# Mutational analysis of an antibody Fv designed against membrane-anchored ubiquitin-fold protein 2

The target was membrane-anchored ubiquitin-fold protein 2 from Arabidopsis thaliana.

Target sequence: MAEVKDQLEIKFRLNDGSDIGPKLFPDATTVATLKETVVAQWPRDKENGPKTVKDVKLISAGRILENNKTVGDCRSPVGNFSGAVTTMHVIIQHQVTEKEKKKKKPKGDLKQNKCVCLCFGARC

Starting Fv, numbered sequentially along each chain: VH: QVQLVQSGAEVKKPGASVKVSCKASGYTFTIHFLHWVRQAPGQGLEWMGYINPDNGGTKYNEKFKGKATMTSDTSASTAYMELSSLRSDDTAVYYCARGHIIGSMSLDYWGQGTTVTVSS VL: DIVMTQSPSTLSASVGDRVTITCKASQSIRNYLAWYQQKPGKAPKLLISDASKLASGVPSRFSGSGSGTEFTLTISSLQPDDFATYFCQQSYSFPFTFGQGTKLEIK

Predicted complex (target, then binder):
Amino acid sequence: MAEVKDQLEIKFRLNDGSDIGPKLFPDATTVATLKETVVAQWPRDKENGPKTVKDVKLISAGRILENNKTVGDCRSPVGNFSGAVTTMHVIIQHQVTEKEKKKKKPKGDLKQNKCVCLCFGARC
Amino acid sequence: QVQLVQSGAEVKKPGASVKVSCKASGYTFTIHFLHWVRQAPGQGLEWMGYINPDNGGTKYNEKFKGKATMTSDTSASTAYMELSSLRSDDTAVYYCARGHIIGSMSLDYWGQGTTVTVSS
Amino acid sequence: DIVMTQSPSTLSASVGDRVTITCKASQSIRNYLAWYQQKPGKAPKLLISDASKLASGVPSRFSGSGSGTEFTLTISSLQPDDFATYFCQQSYSFPFTFGQGTKLEIK
């Protein structure tokens, strides 16, 4: 019988199906720190990586994780076994700069997307 | 570059307490855990615990619960460890060490160590 | 607690030798193992993380291998600067634990 785990093994699934990790994170680790890890460990051979934490969203069990929550807060209530790996899905949303806004034509269309949870793929 | 500078050596009598500091520089203080490791004279290394400076969360080796108290001051980029009710077998070198960004918890940078001597 | 057992406790070798130090875990720690070098009067220095990843600035004559319960640190051609004590450390389960150390003496 395994003791109570105080760490969670997490892999970060990118939208191209590749992974960063897996790595063990203590329960006290914040989601902001997880996002820093994604920024720092972004594969060198991939373009358009995040520049800052603000560019990164993490999704676990269908929920967008808040920066001030911890790994312990994200733990499944059913409990985790030794060797279980939690997958967190990574969405990169680059911040719009004022130069990019100026280049865009004025839009006649009013409609924004219905819901942020309609991110790419079925995982939202 | 990354640097951890610890407070100076301490000589204490049994029953006293001591607070060791560890000032970090060269990186963003809140994104790395700081660990404390002790080494008694002529002995190996013993992990005491860590603190997450981002939220104050701690984890202690059970052996040191009630003996050690770990805190941090993010505005000063400094971690602290207080040892209470000192006994002669608390004589050791105490290191702070930075955990890698990721949870493998390899300790990539170490302070110079603080010698605490407890003598009657 | 996961017990980390190093062998040998003391090793004597000559400059140019290939040296191997073994670390055994009391249960599987997968690849969550680090190696450190400590010279007398100095803080430990990280050599290897994740069983086999060489830390920044560490000479390539150092290498690590293994997974599960058995791990090795190899120095391919021993240099005078390698006289030190070596420790393995697991970070798979709390409390994190170190091996008892291997003292490498250069003849």

All structures and binding effects described here, however plausible, were computed rather than measured.

## 1. VH I102H and VL R30D/S91F/F94R

VH I102H with VL R30D/S91F/F94R ranked far lower than the starting Fv, which remained the working design. Originally, VH Ile102 lay against target Lys23 and Gln41, VL Arg30 formed a salt bridge with target Glu9, and VL Phe94 covered target Asp6, Gln7 and Pro26. VL Ser91 only grazed the surface.

The mutant could not be placed reliably on the target. An aspartate facing target Glu9 may have turned attraction into repulsion, but no mutation was tested alone.

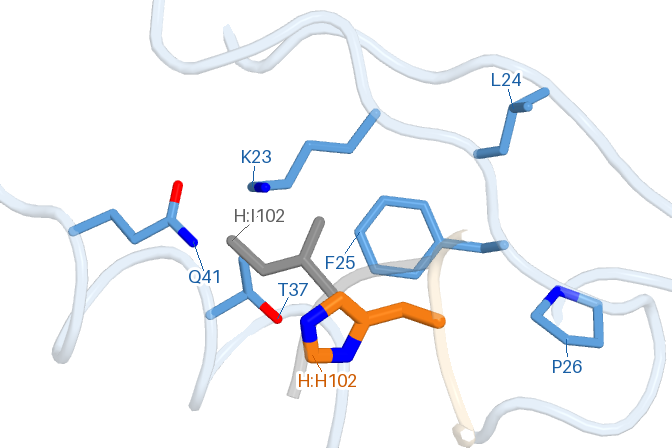
VH I102H, with the old side chain in gray, the new one in orange and target residues, including Lys23 and Gln41, in blue. Here and below, any dashes link polar atoms that lie close in one sampled model; the text follows the consensus of the predictions, so the two can differ.

## 2. VH N52D and VL F96W

The pair VH N52D and VL F96W was predicted to be strongly deleterious and was dropped. VH Asn52 had hydrogen-bonded to the backbone of target Ala28, and VL Phe96 had rested against target Gln7. No dependable complex emerged for the mutant. Aspartate lacks asparagine's side-chain hydrogen-bond donor and tryptophan needs more room than phenylalanine, so either could have disturbed the fit.

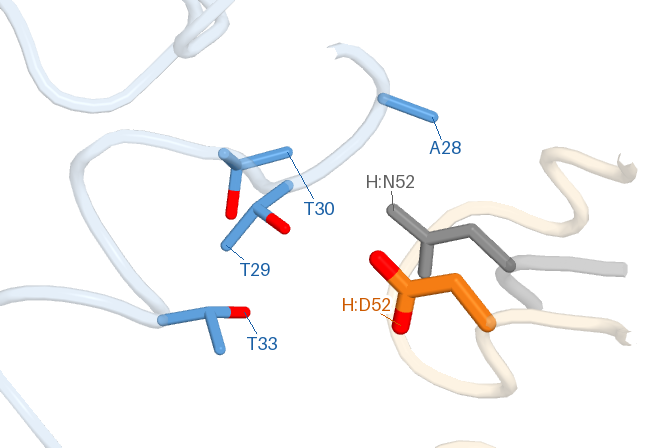
VH N52D beside target Ala28, Thr29, Thr30 and Thr33.

## 3. VH N52Y/I101V

VH N52Y/I101V ranked higher and became the working design. In CDR-H2, VH Tyr52 gave up the asparagine's backbone hydrogen bond, instead lying along target Ala28, Thr29 and Thr30 and hydrogen-bonding to target Thr30 and Thr33. VH Phe33 lost contact with target Ala28. In CDR-H3, VH Val101 settled against target Phe25, which the isoleucine had only brushed.

A ring bearing a hydroxyl plausibly suited this threonine-rich patch, which offers both methyl groups and hydrogen-bond partners, although the gain could have come from either mutation.

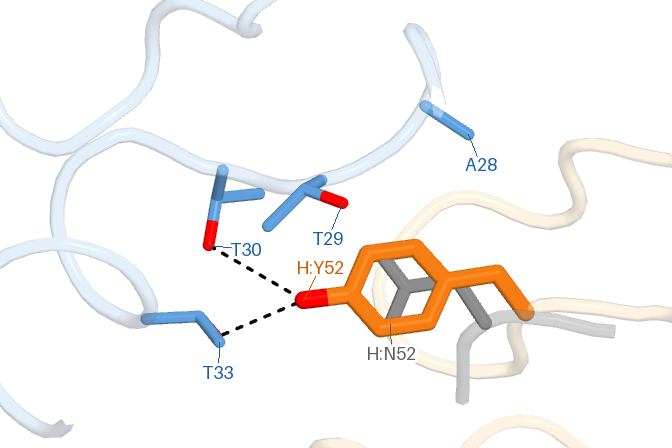
VH N52Y beside target Ala28, Thr29, Thr30 and Thr33.

## 4. VH H32Y/Y52N/V101I

VH H32Y/Y52N/V101I scored far below the working design. It undid both mutations of trial 3, and its binding mode was uncertain. The variant differed from the starting Fv only by VH H32Y, so that tyrosine probably added to the loss. Because VH His32 had no stable target contact, the effect may have been indirect.

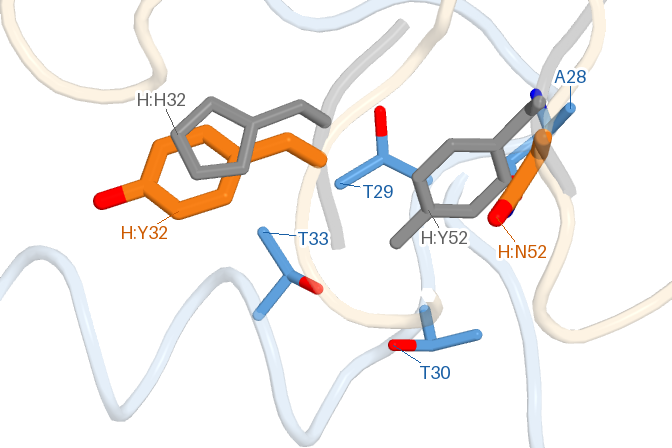
VH Y52N and H32Y, shown with target Ala28, Thr29, Thr30 and Thr33.

## 5. VH Y52L/V101H and VL R30Y/F94T

Combining VH Y52L/V101H with VL R30Y/F94T was expected to hurt, and the set was not kept. VH Leu52 still touched target Thr29 and Thr30 but could not supply the tyrosine's hydrogen bonds. VH His101 lost target Phe25, and VL Tyr30 lost the salt bridge to target Glu9. VL Thr94 left target Gln7 but hydrogen-bonded to target Asp6. The Fv shifted, bringing VH Ile31 against target Thr33, yet the new contacts apparently did not compensate.

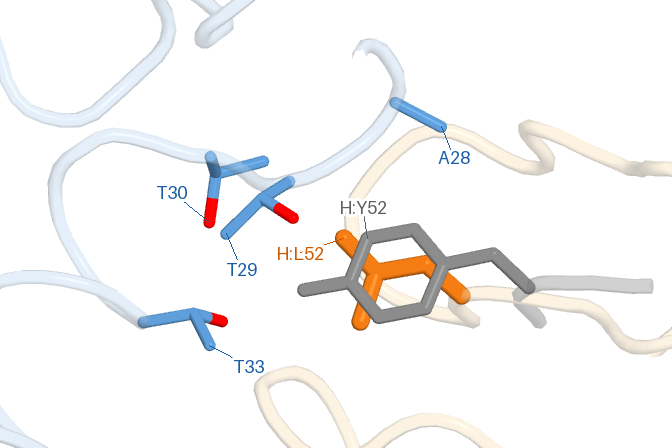
VH Y52L with target Ala28, Thr29, Thr30 and Thr33.

## 6. VH V101T and VL Q27Y/S93H

VH V101T with VL Q27Y/S93H was predicted to be neutral, leaving the working design unchanged. VH Thr101, shaped like valine but polar, exchanged packing against target Phe25 for a hydrogen bond from its backbone to target Thr37. VL Tyr27 reached target Met1, whereas VL His93 loosened the serine's contact with target Glu3. These gains and losses may have cancelled.

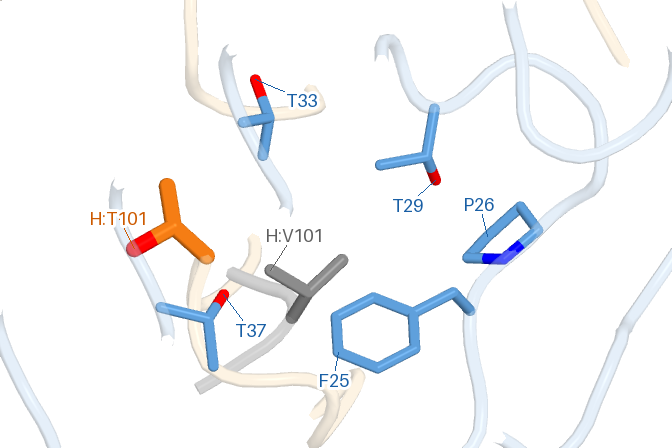
VH V101T with target residues including Phe25, Thr33 and Thr37.

## 7. VH I31L/S106A

VH I31L/S106A ranked about level with the working design and was not adopted. In CDR-H1, VH Leu31 leaned on target Glu36, which the isoleucine had only skimmed. VH position 106 had no persistent target contact as serine or alanine. The closer packing brought no evident advantage.

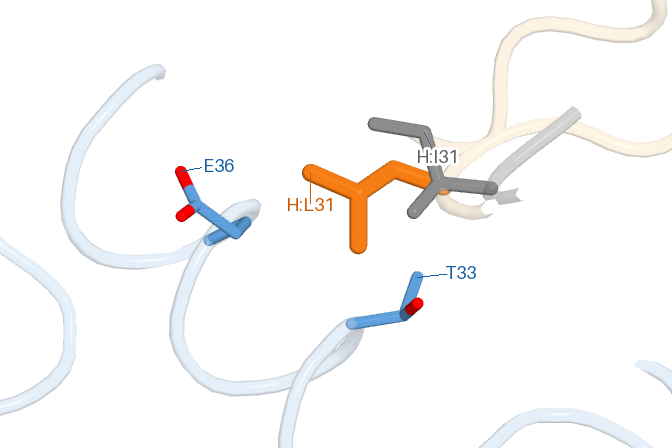
VH I31L near target Thr33 and Glu36.

## 8. VH I31L/L34I/G103L/S106A

VH I31L/L34I/G103L/S106A scored above the working design and replaced it. VH Leu31 again met target Glu36, while the other mutated positions had no lasting target contact before or after. Comparison with trial 7 pointed to VH L34I, G103L or both, at least in this combination. The contacts did not explain the gain; altered internal packing or a less flexible CDR-H3 was a possibility.

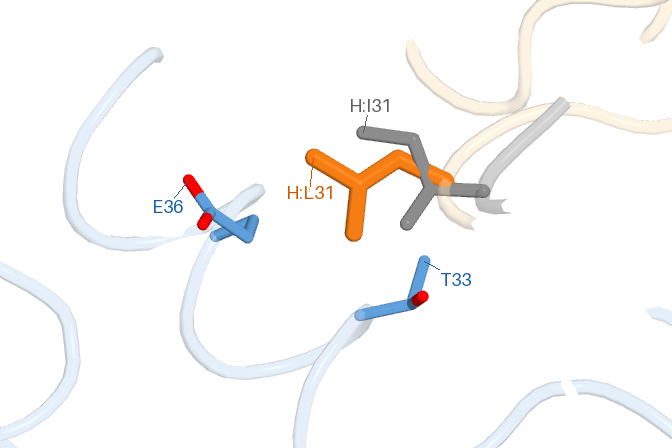
VH I31L alongside target Thr33 and Glu36.

## 9. VH Y52L/S104E/M105I

A large drop in rank followed VH Y52L/S104E/M105I, and the set was discarded. Of the tyrosine's contacts, VH Leu52 retained only packing with target Thr29. VH Glu104 lost the serine's hydrogen bond to target Lys23 and formed no salt bridge despite its complementary charge. VH Ile105 touched target Lys23 and Leu24 rather than Pro26.

VH Val101 also left target Phe25, and the VH Ile102 backbone lost its bond to target Lys23, suggesting a wider disturbance of CDR-H3 that new contacts from CDR-H1 did not offset.

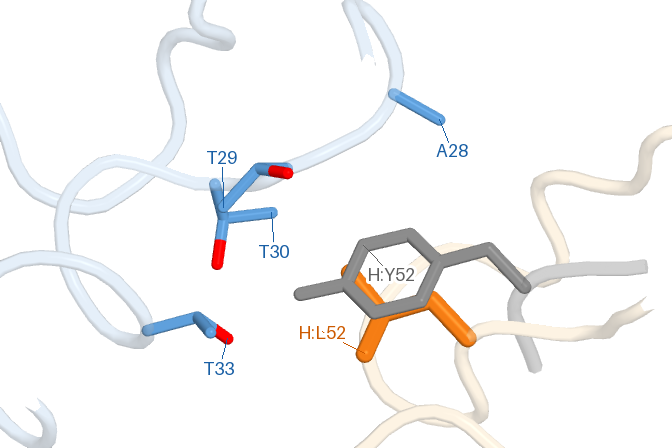
VH Y52L near target Ala28, Thr29, Thr30 and Thr33.

## 10. VH Y52T and VL Y32E

Together, VH Y52T and VL Y32E were expected to hurt severely and were not retained. The mutant had no reliably modelled position on the target. Threonine was probably too short to span the patch covered by VH Tyr52. VL Tyr32 had hydrogen-bonded to target Glu9 and lain against target Leu24, so glutamate there may have both sacrificed packing and introduced repulsion.

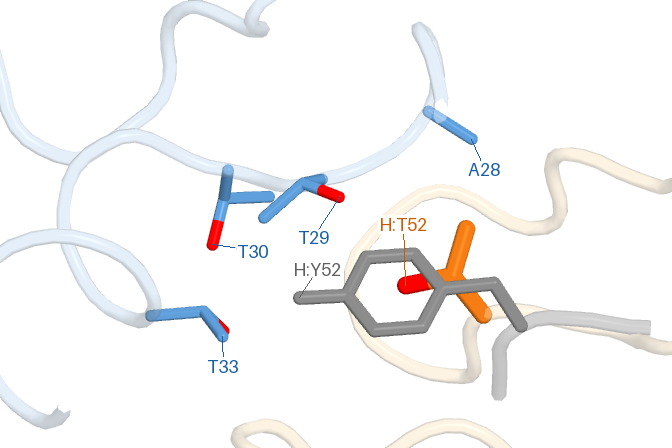
VH Y52T beside target Ala28, Thr29, Thr30 and Thr33.

## 11. VH D54A/G57A and VL K53S

VH D54A/G57A with VL K53S was predicted to be beneficial and was carried forward. VH Ala54 lost the aspartate's hydrogen bond and most of its contact with target Thr30. VH Ala57, like the glycine, only grazed target Ala28, and VL position 53 held no stable contact in either form.

No new contact accounted for the improvement. Alanine may have steadied CDR-H2, or removing VL Lys53 may have eased repulsion from target Lys23, which had been close to it in the starting complex.

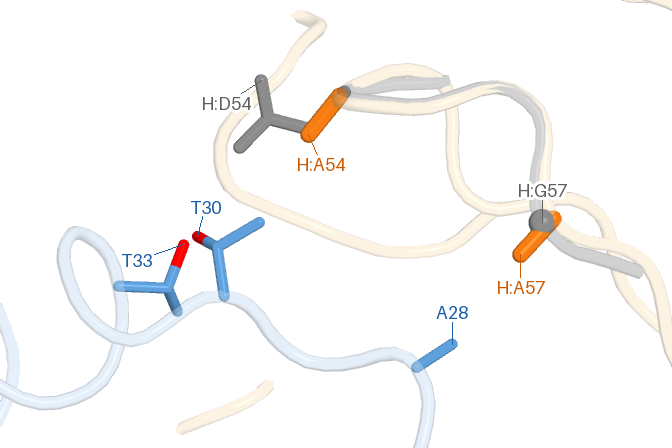
VH D54A/G57A with target Ala28, Thr30 and Thr33.

## 12. VH L31I/H32F/A54D

VH L31I/H32F/A54D ranked lower, so the working design stood. VH Asp54 regained its hydrogen bond to target Thr30, VH Ile31 stayed against target Glu36, and VH Phe32 did not engage the target. Elsewhere, contacts formed with target Lys23 and Leu24, while VH Lys59, Val101 and Met105 lost packing with target Asp6, Thr33 and Pro26, respectively. Restoring a hydrogen bond thus did not ensure a better prediction.

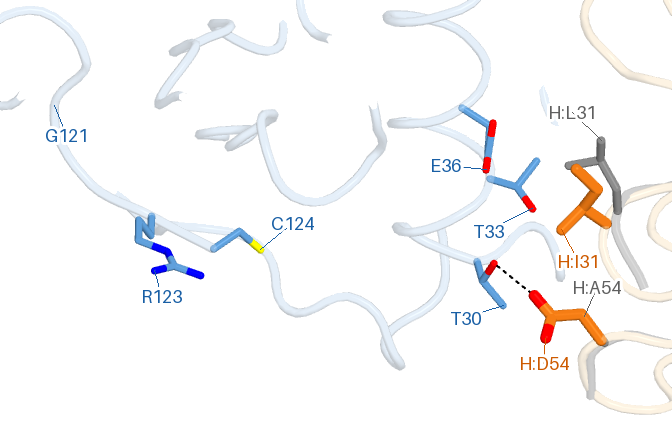
VH L31I/A54D with target residues including Thr30, Thr33 and Glu36.

## 13. VH R98S and VL F94Q

VH R98S with VL F94Q scored about the same as the working design and was set aside. VH position 98 remained without steady contact, and VL Gln94 kept target Asp6 but released target Gln7. Other changes may have balanced out: among them, VH His100 gained a hydrogen bond to target Glu36, while VH Leu31 lost that residue and VH Tyr50 lost target Pro26.

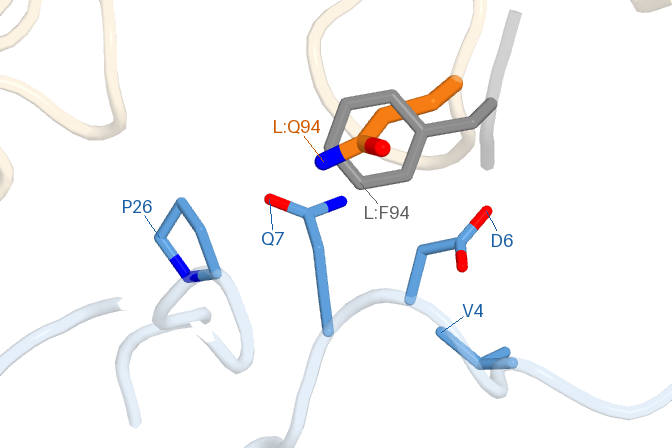
VL F94Q among target Val4, Asp6, Gln7 and Pro26.

## 14. VH V101M/M105Y and VL F96H

The prediction for VH V101M/M105Y with VL F96H was deleterious, and none was kept. The longer VH Met101 lay against target Thr33 and Glu36 instead of Phe25 and Thr33. VH Tyr105 kept target Pro26 and added Phe25, but VH Tyr50 lost its own contact with that proline. VL His96 scarcely reached target Gln7, which also lost its hydrogen bond with the VL Ser91 backbone. A looser fit around that glutamine may have contributed.

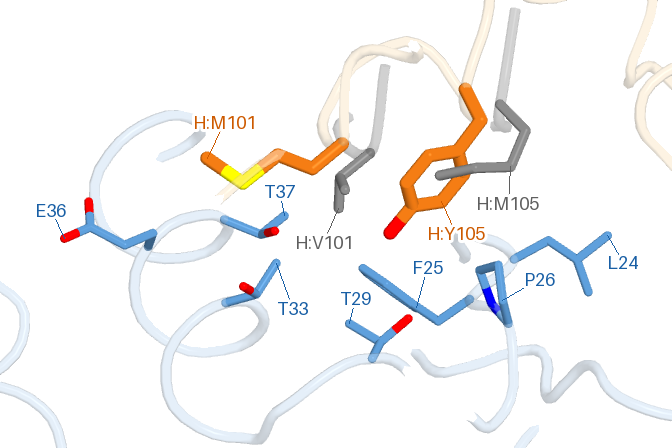
VH V101M/M105Y with target residues including Phe25, Pro26, Thr33 and Glu36.

## 15. VH L31I/Y52N/H100D/S104G

VH L31I/Y52N/H100D/S104G was predicted to be neutral and was not adopted. VH Asn52 replaced the tyrosine's broad contacts with the original hydrogen bond to the target Ala28 backbone. VH Ile31 kept target Glu36 and bonded through its backbone to target Thr33, while VH Asp100 and Gly104 made no stable contact. VH Phe33 and Ile102 gained target Ala28 and Ala40, respectively. These additions may have compensated, or VH Tyr52 may have mattered less than its contacts suggested.

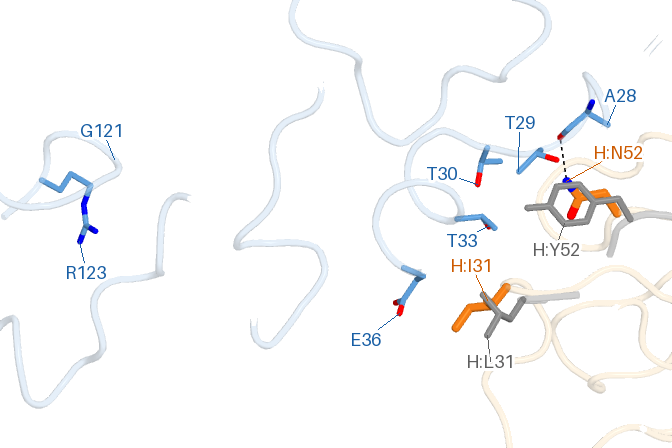
VH L31I/Y52N with target residues including Ala28, Thr30, Thr33 and Glu36.

## Final design and predicted preferences

The best design came from trial 11 and ranked far higher than the starting Fv. It carried VH I31L/L34I/N52Y/D54A/G57A/I101V/G103L/S106A and VL K53S, and its interface was modelled with confidence.

Final sequence: VH: QVQLVQSGAEVKKPGASVKVSCKASGYTFTLHFIHWVRQAPGQGLEWMGYIYPANGATKYNEKFKGKATMTSDTSASTAYMELSSLRSDDTAVYYCARGHVILSMALDYWGQGTTVTVSS VL: DIVMTQSPSTLSASVGDRVTITCKASQSIRNYLAWYQQKPGKAPKLLISDASSLASGVPSRFSGSGSGTEFTLTISSLQPDDFATYFCQQSYSFPFTFGQGTKLEIK

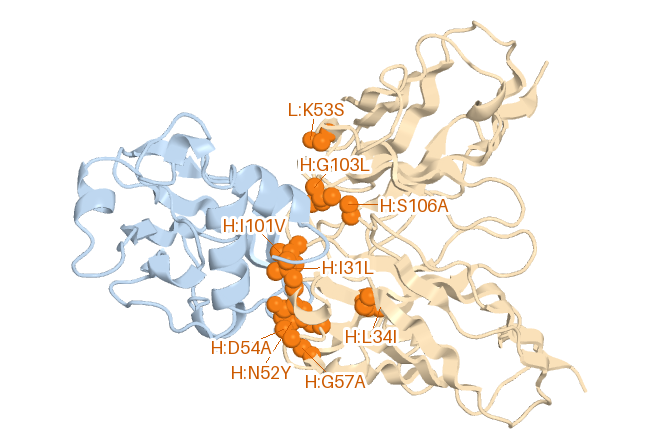
The final complex, with the target in pale blue, the Fv in pale orange and side chains that differ from the start as orange spheres.

The predictions favored tyrosine at VH 52, for packing and hydrogen bonding along target Ala28 to Thr33, together with a compact valine at VH 101 against target Phe25. Asparagine and threonine, respectively, were tolerated in particular combinations. VH Phe33, Tyr50 and Met105 gave target Pro26 a hydrophobic surround. On the light chain, VL Arg30 and Tyr32 supplied positive charge and a hydrogen bond for target Glu9, and VL Phe94, Phe96 and the nearby backbone held target Gln7. The salt bridges from VL Asp50 to target Lys23 and from VH Lys59 to target Asp6 were retained but never tested by mutation.

Sets that added alanines to CDR-H2 or aliphatic residues at VH 34 and 103 were also favored, without an explanation in the contacts. Disfavored sets included those with acids at VL 30 or 32, leucine, threonine or aspartate at VH 52, tyrosine or phenylalanine at VH 32, or replacements for VH Met105 or VL Phe96. Because mutations always came in groups, these single-position preferences remained inferences.